Interviewer: The target is NGG1p interacting factor NIF3 from an Alphaproteobacteria bacterium: MSKWLDSYRVTIFVPLDALEDFILTVSPHIPAFLGTYDHVCWWSENGIEQSRKVKDGVIKRVPCARFECSLPYDEKKVTAFIETAVKPAHPWEEPVIVIQETKNLSPA

The starting nanobody, numbered sequentially along its chain, is: QVQLQESGGGLVQPGGSLRLSCAASGDIFKFKISGWYRQSPGKQRELVATIIKNGIAEHVYSVKGRFTISRENAKNAWYLQMNSLKPEDTGVYYCHAREPRKPGSWGQGTQVTVSS

Structure prediction before any mutation:
Amino acid sequence: MSKWLDSYRVTIFVPLDALEDFILTVSPHIPAFLGTYDHVCWWSENGIEQSRKVKDGVIKRVPCARFECSLPYDEKKVTAFIETAVKPAHPWEEPVIVIQETKNLSPA
Amino acid sequence: QVQLQESGGGLVQPGGSLRLSCAASGDIFKFKISGWYRQSPGKQRELVATIIKNGIAEHVYSVKGRFTISRENAKNAWYLQMNSLKPEDTGVYYCHAREPRKPGSWGQGTQVTVSS
């Protein structure tokens, strides 16, 4: 019987030219949570991130992947994942990171 | 502008070892992620290993346990220790580094040939 698990969905926008090294570096830190598999993540590669550094005046558009994973409903674990793996591996100093409260369905 | 130079490639027999070095010019504080890629004949360039500024190192499955990436911040350098080499490890090895908001920088490559 499947379980409804409280979770956090983490979404990170990653420039395409950095995607492979980001995934290799970050995915080992995704624990077995939804079943017997760890490293569980997914992404789509058809996105664009637009930004402007305040007072620079230059709009930049960067081809980006939307990278996602689910983590246990534990703010401490999510914080550790972001601060020790995601941010250090991300090519930008201020990456866009979205955290959503979610339910995941996993084996009982 | 960061420039990268590989060294340490060569011809080695199966089961042998090599140590690759990548020397970087320029400002080390700009590198968030450093790594090694390789390109075998007739194939696309593929990631081998990464190391980030805080020392976390990761290796692709095919080399895990045999290869070890390391970083020496004082020398603006990182290394790939390659043990238990196999013929399928043959290829040109490139070092790679990425600065924030910039395209990655590549070395010119060093040939590794594993053959009896």

Designer: All the structures and binding outcomes here are computer predictions, not measurements.

Interviewer: Binder Arg98, in CDR3, forms a salt bridge and a hydrogen bond with target Asp17. Would lysine in its place hurt binding?

Designer: Yes, it's predicted to hurt, so the starting design remains the baseline. No reliable pose emerges. Lysine keeps the charge, so arginine's reach or hydrogen bonding may matter in this arrangement.

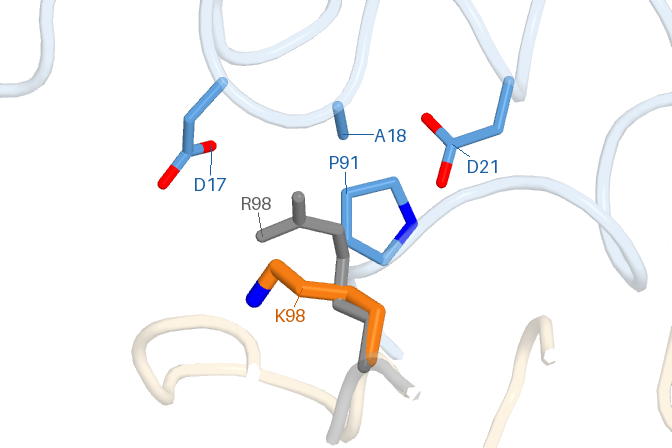
Lysine (orange) in place of binder Arg98 (gray), overlaid on the earlier pose, with target Asp17, Ala18, Asp21 and Pro91 in blue. Only one of the repeated predictions is pictured each time, with dashes for its possible hydrogen bonds; the description keeps to bonds found in a majority of the models.

Interviewer: Binder Arg101 makes a backbone hydrogen bond with target Pro91 and rests against Trp92. Is aspartate in its place a help, a hindrance, or neither?

Designer: A large predicted help, and this becomes the baseline. Asp101 keeps the Pro91 bond and now contacts target Glu93, hydrogen bonding to its backbone. A short hydrogen bond acceptor may suit that backbone better than a long, positive side chain.

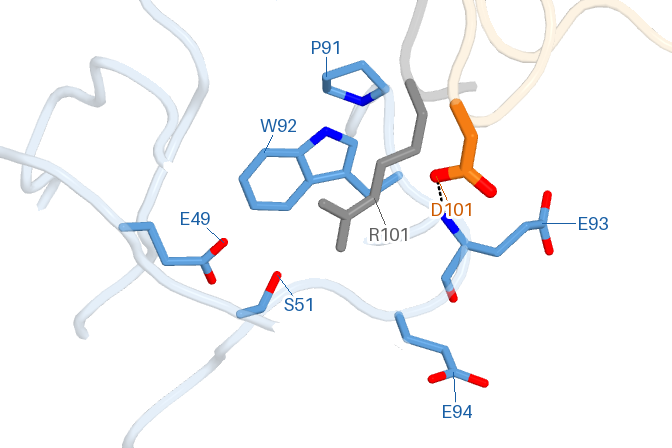
Aspartate in place of binder Arg101, with target Pro91, Trp92 and Glu93.

Interviewer: Binder Lys32 hydrogen bonds to the target backbone at Lys87, His90 and Trp92, while binder Glu58 contacts target Leu24, Thr25, Pro28 and His29. Serine in place of Lys32 and valine in place of Glu58: gain, loss, or wash?

Designer: A large predicted loss, with no dependable pose. Serine is probably too short to reach those backbone carbonyls, though either mutation could be responsible.

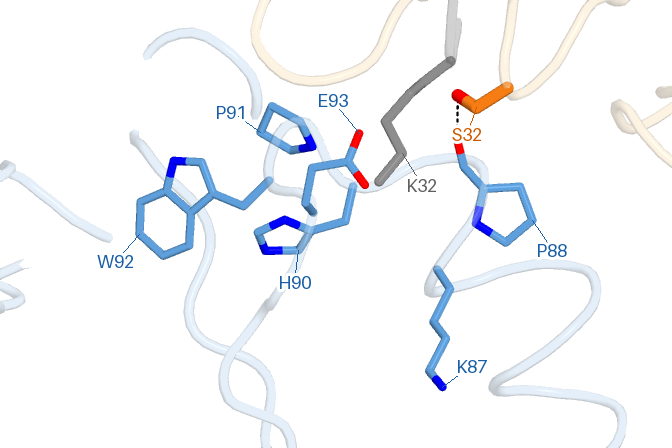
Serine in place of binder Lys32, with target Lys87, His90 and Trp92.

Interviewer: Take valine in place of Ile56, tryptophan in place of His59, glycine in place of Arg98 and lysine in place of Pro100. On the target, Ile56 touches His29, His59 grazes Leu24, Arg98 pairs with Asp17 and Asp21, and Pro100 meets Glu93. Should we expect improvement?

Designer: No, expect a steep decline. The binder can't be placed with confidence. Losing Arg98's salt bridges is one plausible cause among four mutations.

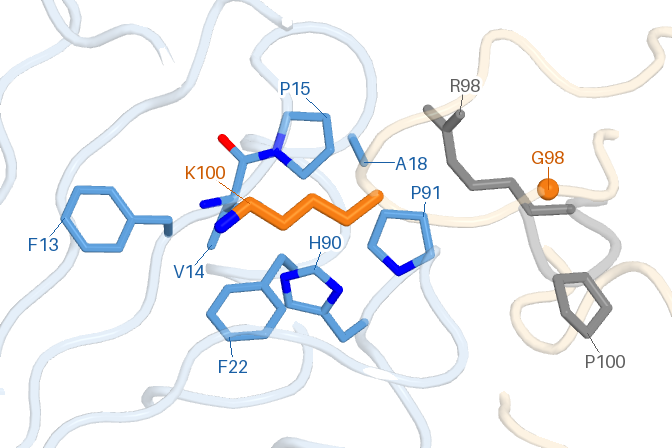
Lysine and glycine in place of binder Pro100 and Arg98, overlaid on the earlier pose near target Ala18, His90 and Pro91.

Interviewer: Binder Ile33 lies against target Asp21, and binder Ile56 against target His29. True or false: leucine in place of Ile33 with glutamate in place of Ile56 would favor binding.

Designer: True, as predicted, and both join the baseline. The pose shifts: Leu33 settles on target Pro88 and Ala89, while Glu56 only grazes target Thr84. Binder Lys32 gains a salt bridge with target Glu93, and binder Tyr37 engages target Leu24 and Thr25. Leucine's nonpolar partners seem a better match than an aspartate, but neither mutation is isolated.

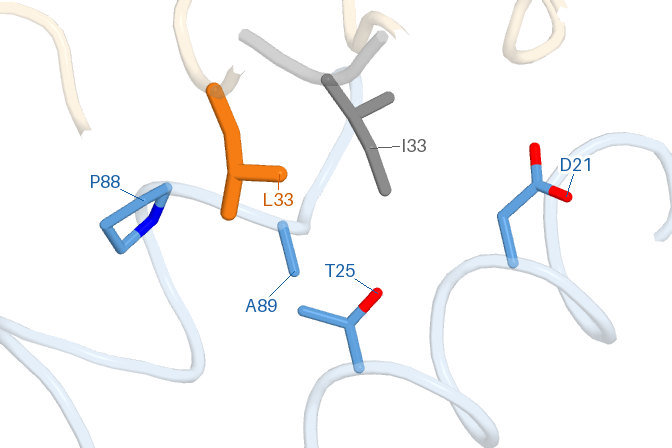
Leucine in place of binder Ile33, with target Asp21, Thr25, Pro88 and Ala89.

Interviewer: Binder Lys32 now holds three target backbone groups and Glu93, and binder Asp101 keeps its bond to target Pro91. Would aspartate in place of Lys32 and glutamate in place of Asp101 hurt?

Designer: Yes, they're predicted to hurt badly, leaving no convincing pose. I suspect position 32, since aspartate can't donate hydrogen bonds to carbonyls and would repel Glu93. The longer Glu101 may contribute too.

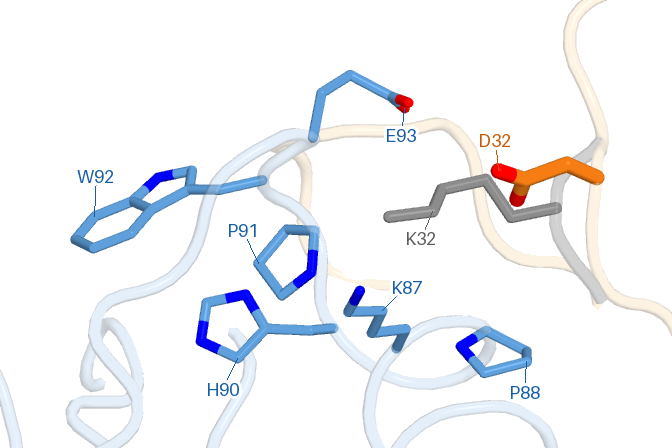
Aspartate in place of binder Lys32, overlaid on the earlier pose near target Lys87, His90, Trp92 and Glu93.

Interviewer: Binder Arg98 now pairs with target Asp21 and contacts Ala89 and Pro91. What's your verdict on valine in its place?

Designer: Neither help nor hindrance in the prediction, so the baseline stays. Val98 keeps contact with Ala89, and binder Pro100 gains target Glu93, while binder Pro103 and Gly104 lose their contacts. Packing may offset the lost polar bonds, making arginine dispensable in this pose.

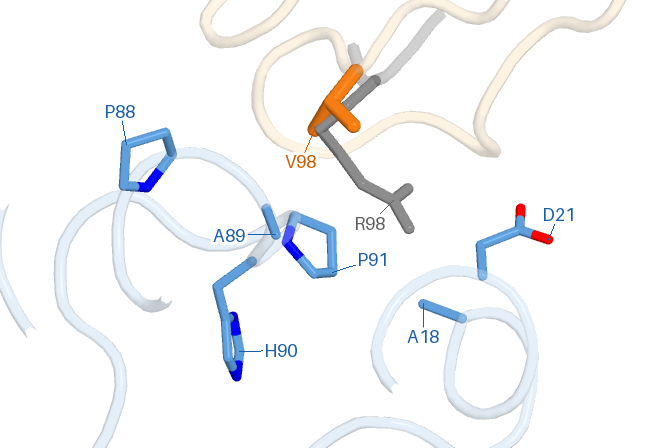
Valine in place of binder Arg98, with target Asp21, Ala89 and Pro91.

Interviewer: Consider serine in place of Leu33, leucine in place of Glu56, isoleucine in place of Pro100 and arginine in place of Gly104. On the target, Leu33 covers Pro88 and Ala89, and Gly104's backbone bonds to Asp21. The other two hardly touch. Gain, loss, or wash?

Designer: A predicted loss. In a shifted pose, Leu56 reaches target Thr25 and His29, Ile100 meets target Trp92 and Glu93, and Arg104 pairs with target Asp21. But Ser33 has no stable partner and binder Lys32 loses its salt bridge, which may outweigh those additions.

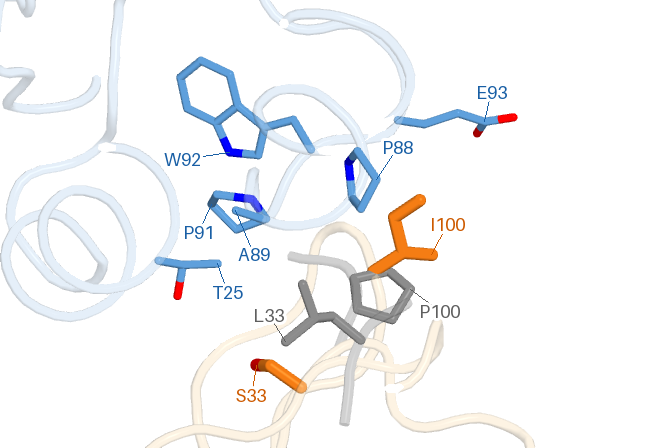
Isoleucine and serine in place of binder Pro100 and Leu33, with target Pro88, Ala89, Trp92 and Glu93.

Interviewer: Binder Thr50 just brushes target Thr25. With asparagine in its place, should we expect improvement?

Designer: No, expect a decline. Asn50 also just brushes Thr25, so its own contacts don't explain it. Elsewhere, binder Trp106 loses a hydrogen bond to target Asp21, while binder Glu58 gains one to target His29.

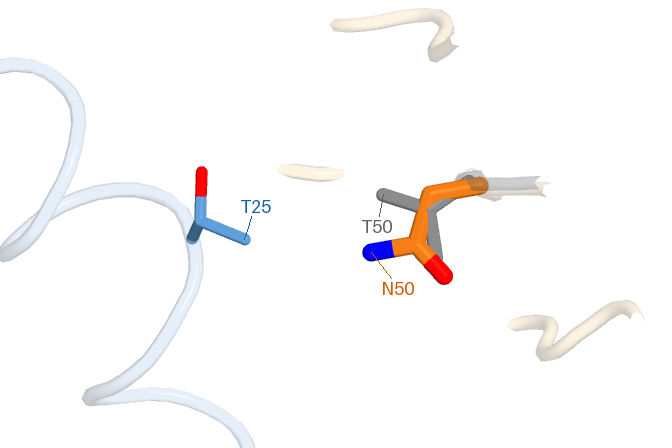
Asparagine in place of binder Thr50, with target Thr25.

Interviewer: Now tyrosine in place of Leu33, histidine in place of Ile52, alanine in place of Pro103 and isoleucine in place of Gly104. Leu33 and Ile52 touch target Pro88, Pro103 touches target Asp17, and Gly104 bonds to target Asp21. True or false: this design would favor binding.

Designer: False; it's predicted to disfavor binding. The pose moves, putting Tyr33 on target Asp21, His52 on target Thr25 and Ala89, and Ile104 on target Asp17. Binder Tyr37 loses its contacts. Larger rings may fit poorly beside Pro88, though the CDR3 mutations could also matter.

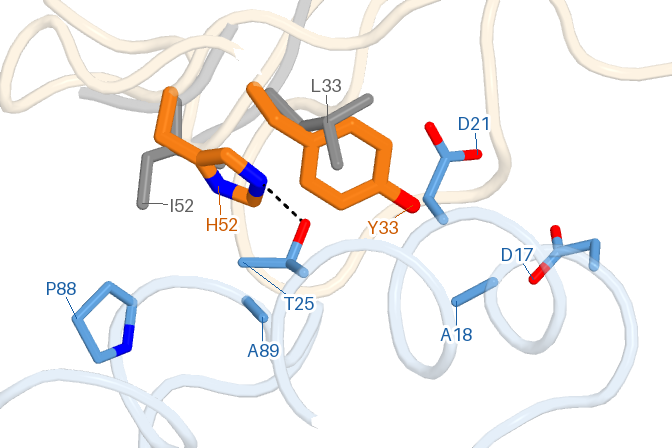
Tyrosine and histidine in place of binder Leu33 and Ile52, with the old binder overlaid on the new pose near target Asp21, Thr25 and Ala89.

Interviewer: Take tyrosine in place of Ile52, histidine in place of Glu56, tyrosine in place of Pro100 and tryptophan in place of Asp101. Ile52 rests on target Pro88, Asp101 bonds to target Pro91, and the others make glancing contact. Would this hurt?

Designer: Yes, it's predicted to hurt severely. No trustworthy pose remains to explain why, but four aromatic side chains might crowd the interface.

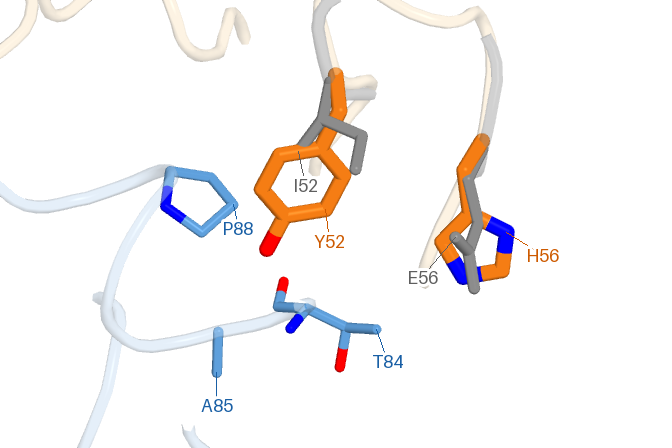
Tyrosine and histidine in place of binder Ile52 and Glu56, overlaid on the earlier pose near target Thr84, Ala85 and Pro88.

Interviewer: What about phenylalanine in place of Leu33, methionine in place of Glu99, leucine in place of Pro100 and isoleucine in place of Pro103? On the target, Leu33 covers Pro88 and Ala89, Glu99 and Pro100 skim Pro91, and Pro103 meets Asp17. Help, hindrance, or neither?

Designer: A large predicted hindrance. Phe33 and Ile103 keep the old partners, and Leu100 meets target Trp92 and Glu93. However, binder Lys32 loses its salt bridge and binder Gly104 its hydrogen bond. The hydrophobic bulk may disturb those polar contacts.

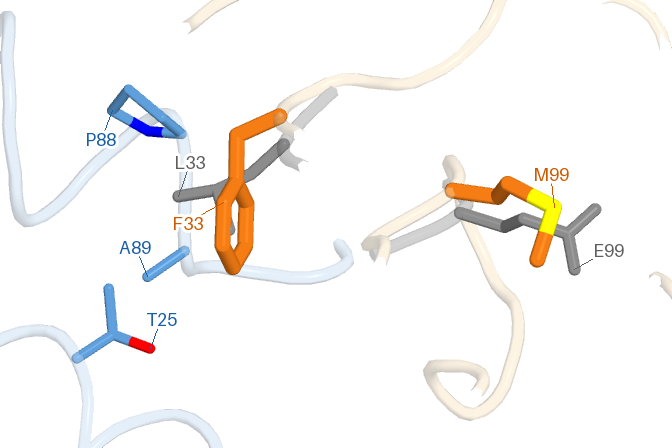
Phenylalanine and methionine in place of binder Leu33 and Glu99, with target Thr25, Pro88 and Ala89.

Interviewer: Next are arginine in place of Glu58, leucine in place of Lys102, phenylalanine in place of Pro103 and lysine in place of Gly104. On the target, the originals respectively graze His29, graze Pro91, touch Asp17 and bond to Asp21. Gain, loss, or wash?

Designer: A heavy predicted loss, without a reliable pose. Replacing proline and glycine together could reshape CDR3, but the cause is uncertain.

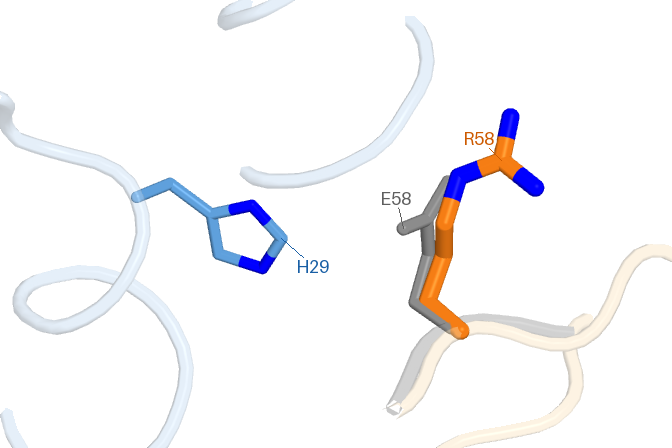
Arginine in place of binder Glu58, overlaid on the earlier pose near target His29.

Interviewer: Suppose we introduce serine in place of Lys30, arginine in place of Lys53, glutamine in place of Glu58 and valine in place of Arg98. Neither lysine has a steady partner, Glu58 grazes target His29, and Arg98 contacts target Asp21, Ala89 and Pro91. Should we expect improvement?

Designer: Yes, improvement is expected, and all four enter the baseline. Arg53 forms a salt bridge with target Glu93, Gln58 rests on target His29 and hydrogen bonds to Thr84, and Val98 sits on target Ala89. Valine alone makes little difference, so Arg53 and Gln58 are the likelier contributors.

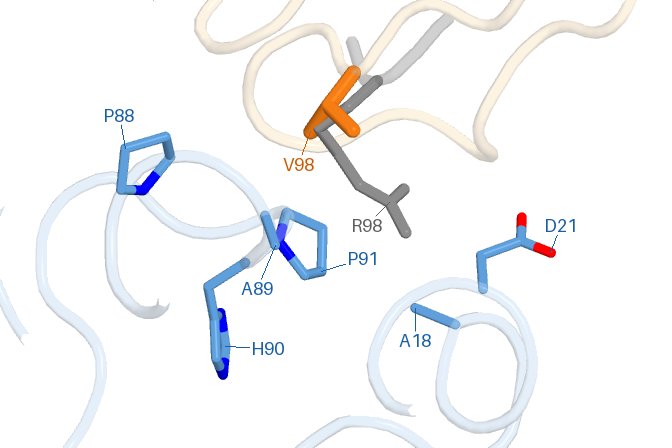
Valine in place of binder Arg98, with target Asp21, Pro88, Ala89 and Pro91.

Interviewer: Binder Ile52 touches target Thr84 and Pro88, and binder Gln58 spans target His29 and Thr84. True or false: leucine in place of Ile52 with glycine in place of Gln58 would favor binding.

Designer: False; it's predicted to disfavor binding strongly. Leu52 keeps both partners, but Gly58 has none, and binder Leu33 loses target Ala89. That points toward the missing glutamine without clearing leucine.

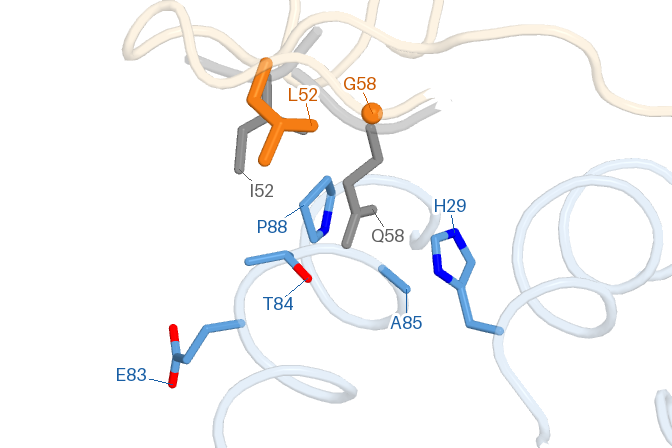
Leucine and glycine in place of binder Ile52 and Gln58, with target His29, Thr84 and Pro88.

Interviewer: Consider serine in place of Arg53, threonine in place of Val98, alanine in place of Pro100 and asparagine in place of Asp101. Arg53 and Pro100 contact target Glu93, Val98 touches target Ala89, and Asp101 bonds to target Pro91. Would this hurt?

Designer: Yes, it's predicted to hurt greatly. Asn101 keeps the backbone bond, but Ser53 loses the salt bridge, and Thr98 and Ala100 scarcely reach the target. Several losses along one stretch probably add up.

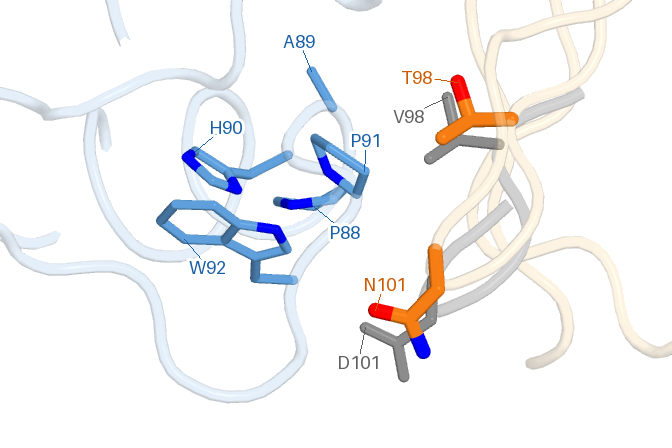
Threonine and asparagine in place of binder Val98 and Asp101, with target Pro88, Ala89 and Pro91.

Interviewer: Which design comes out best?

Designer: The one carrying Ser30, Leu33, Arg53, Glu56, Gln58, Val98 and Asp101. It has a confidently modelled interface and is predicted to bind far better than the start: QVQLQESGGGLVQPGGSLRLSCAASGDIFSFKLSGWYRQSPGKQRELVATIIRNGEAQHVYSVKGRFTISRENAKNAWYLQMNSLKPEDTGVYYCHAVEPDKPGSWGQGTQVTVSS

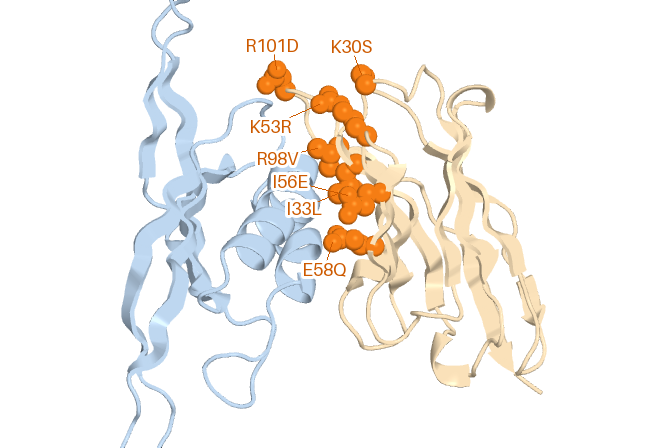
The final complex, with the target pale blue, the binder pale orange and side chains that differ from the start as orange spheres.

Interviewer: What does this target want from a binder?

Designer: The predictions favor a close fit along target Thr84 to Glu93. Binder Lys32 donates hydrogen bonds to that backbone and, with Arg53, offers positive charge to target Glu93. Moderate aliphatic side chains at binder positions 33, 52 and 98 cover target Pro88 and Ala89, although arginine also serves at 98. Aspartate over arginine at binder position 101 is the only gain isolated to one mutation.

They also favor glutamine at binder position 58, linking target His29 and Thr84, while framework Tyr37, Leu47 and Trp106 cover the target helix from Asp21 to Pro28. They disfavor asparagine at binder position 50 and, in the starting pose, lysine at 98. Designs with a short or acidic residue at 32, serine or an aromatic at 33, glycine at 58, or added bulk across CDR3 also fare worse, though those warnings come from combined mutations.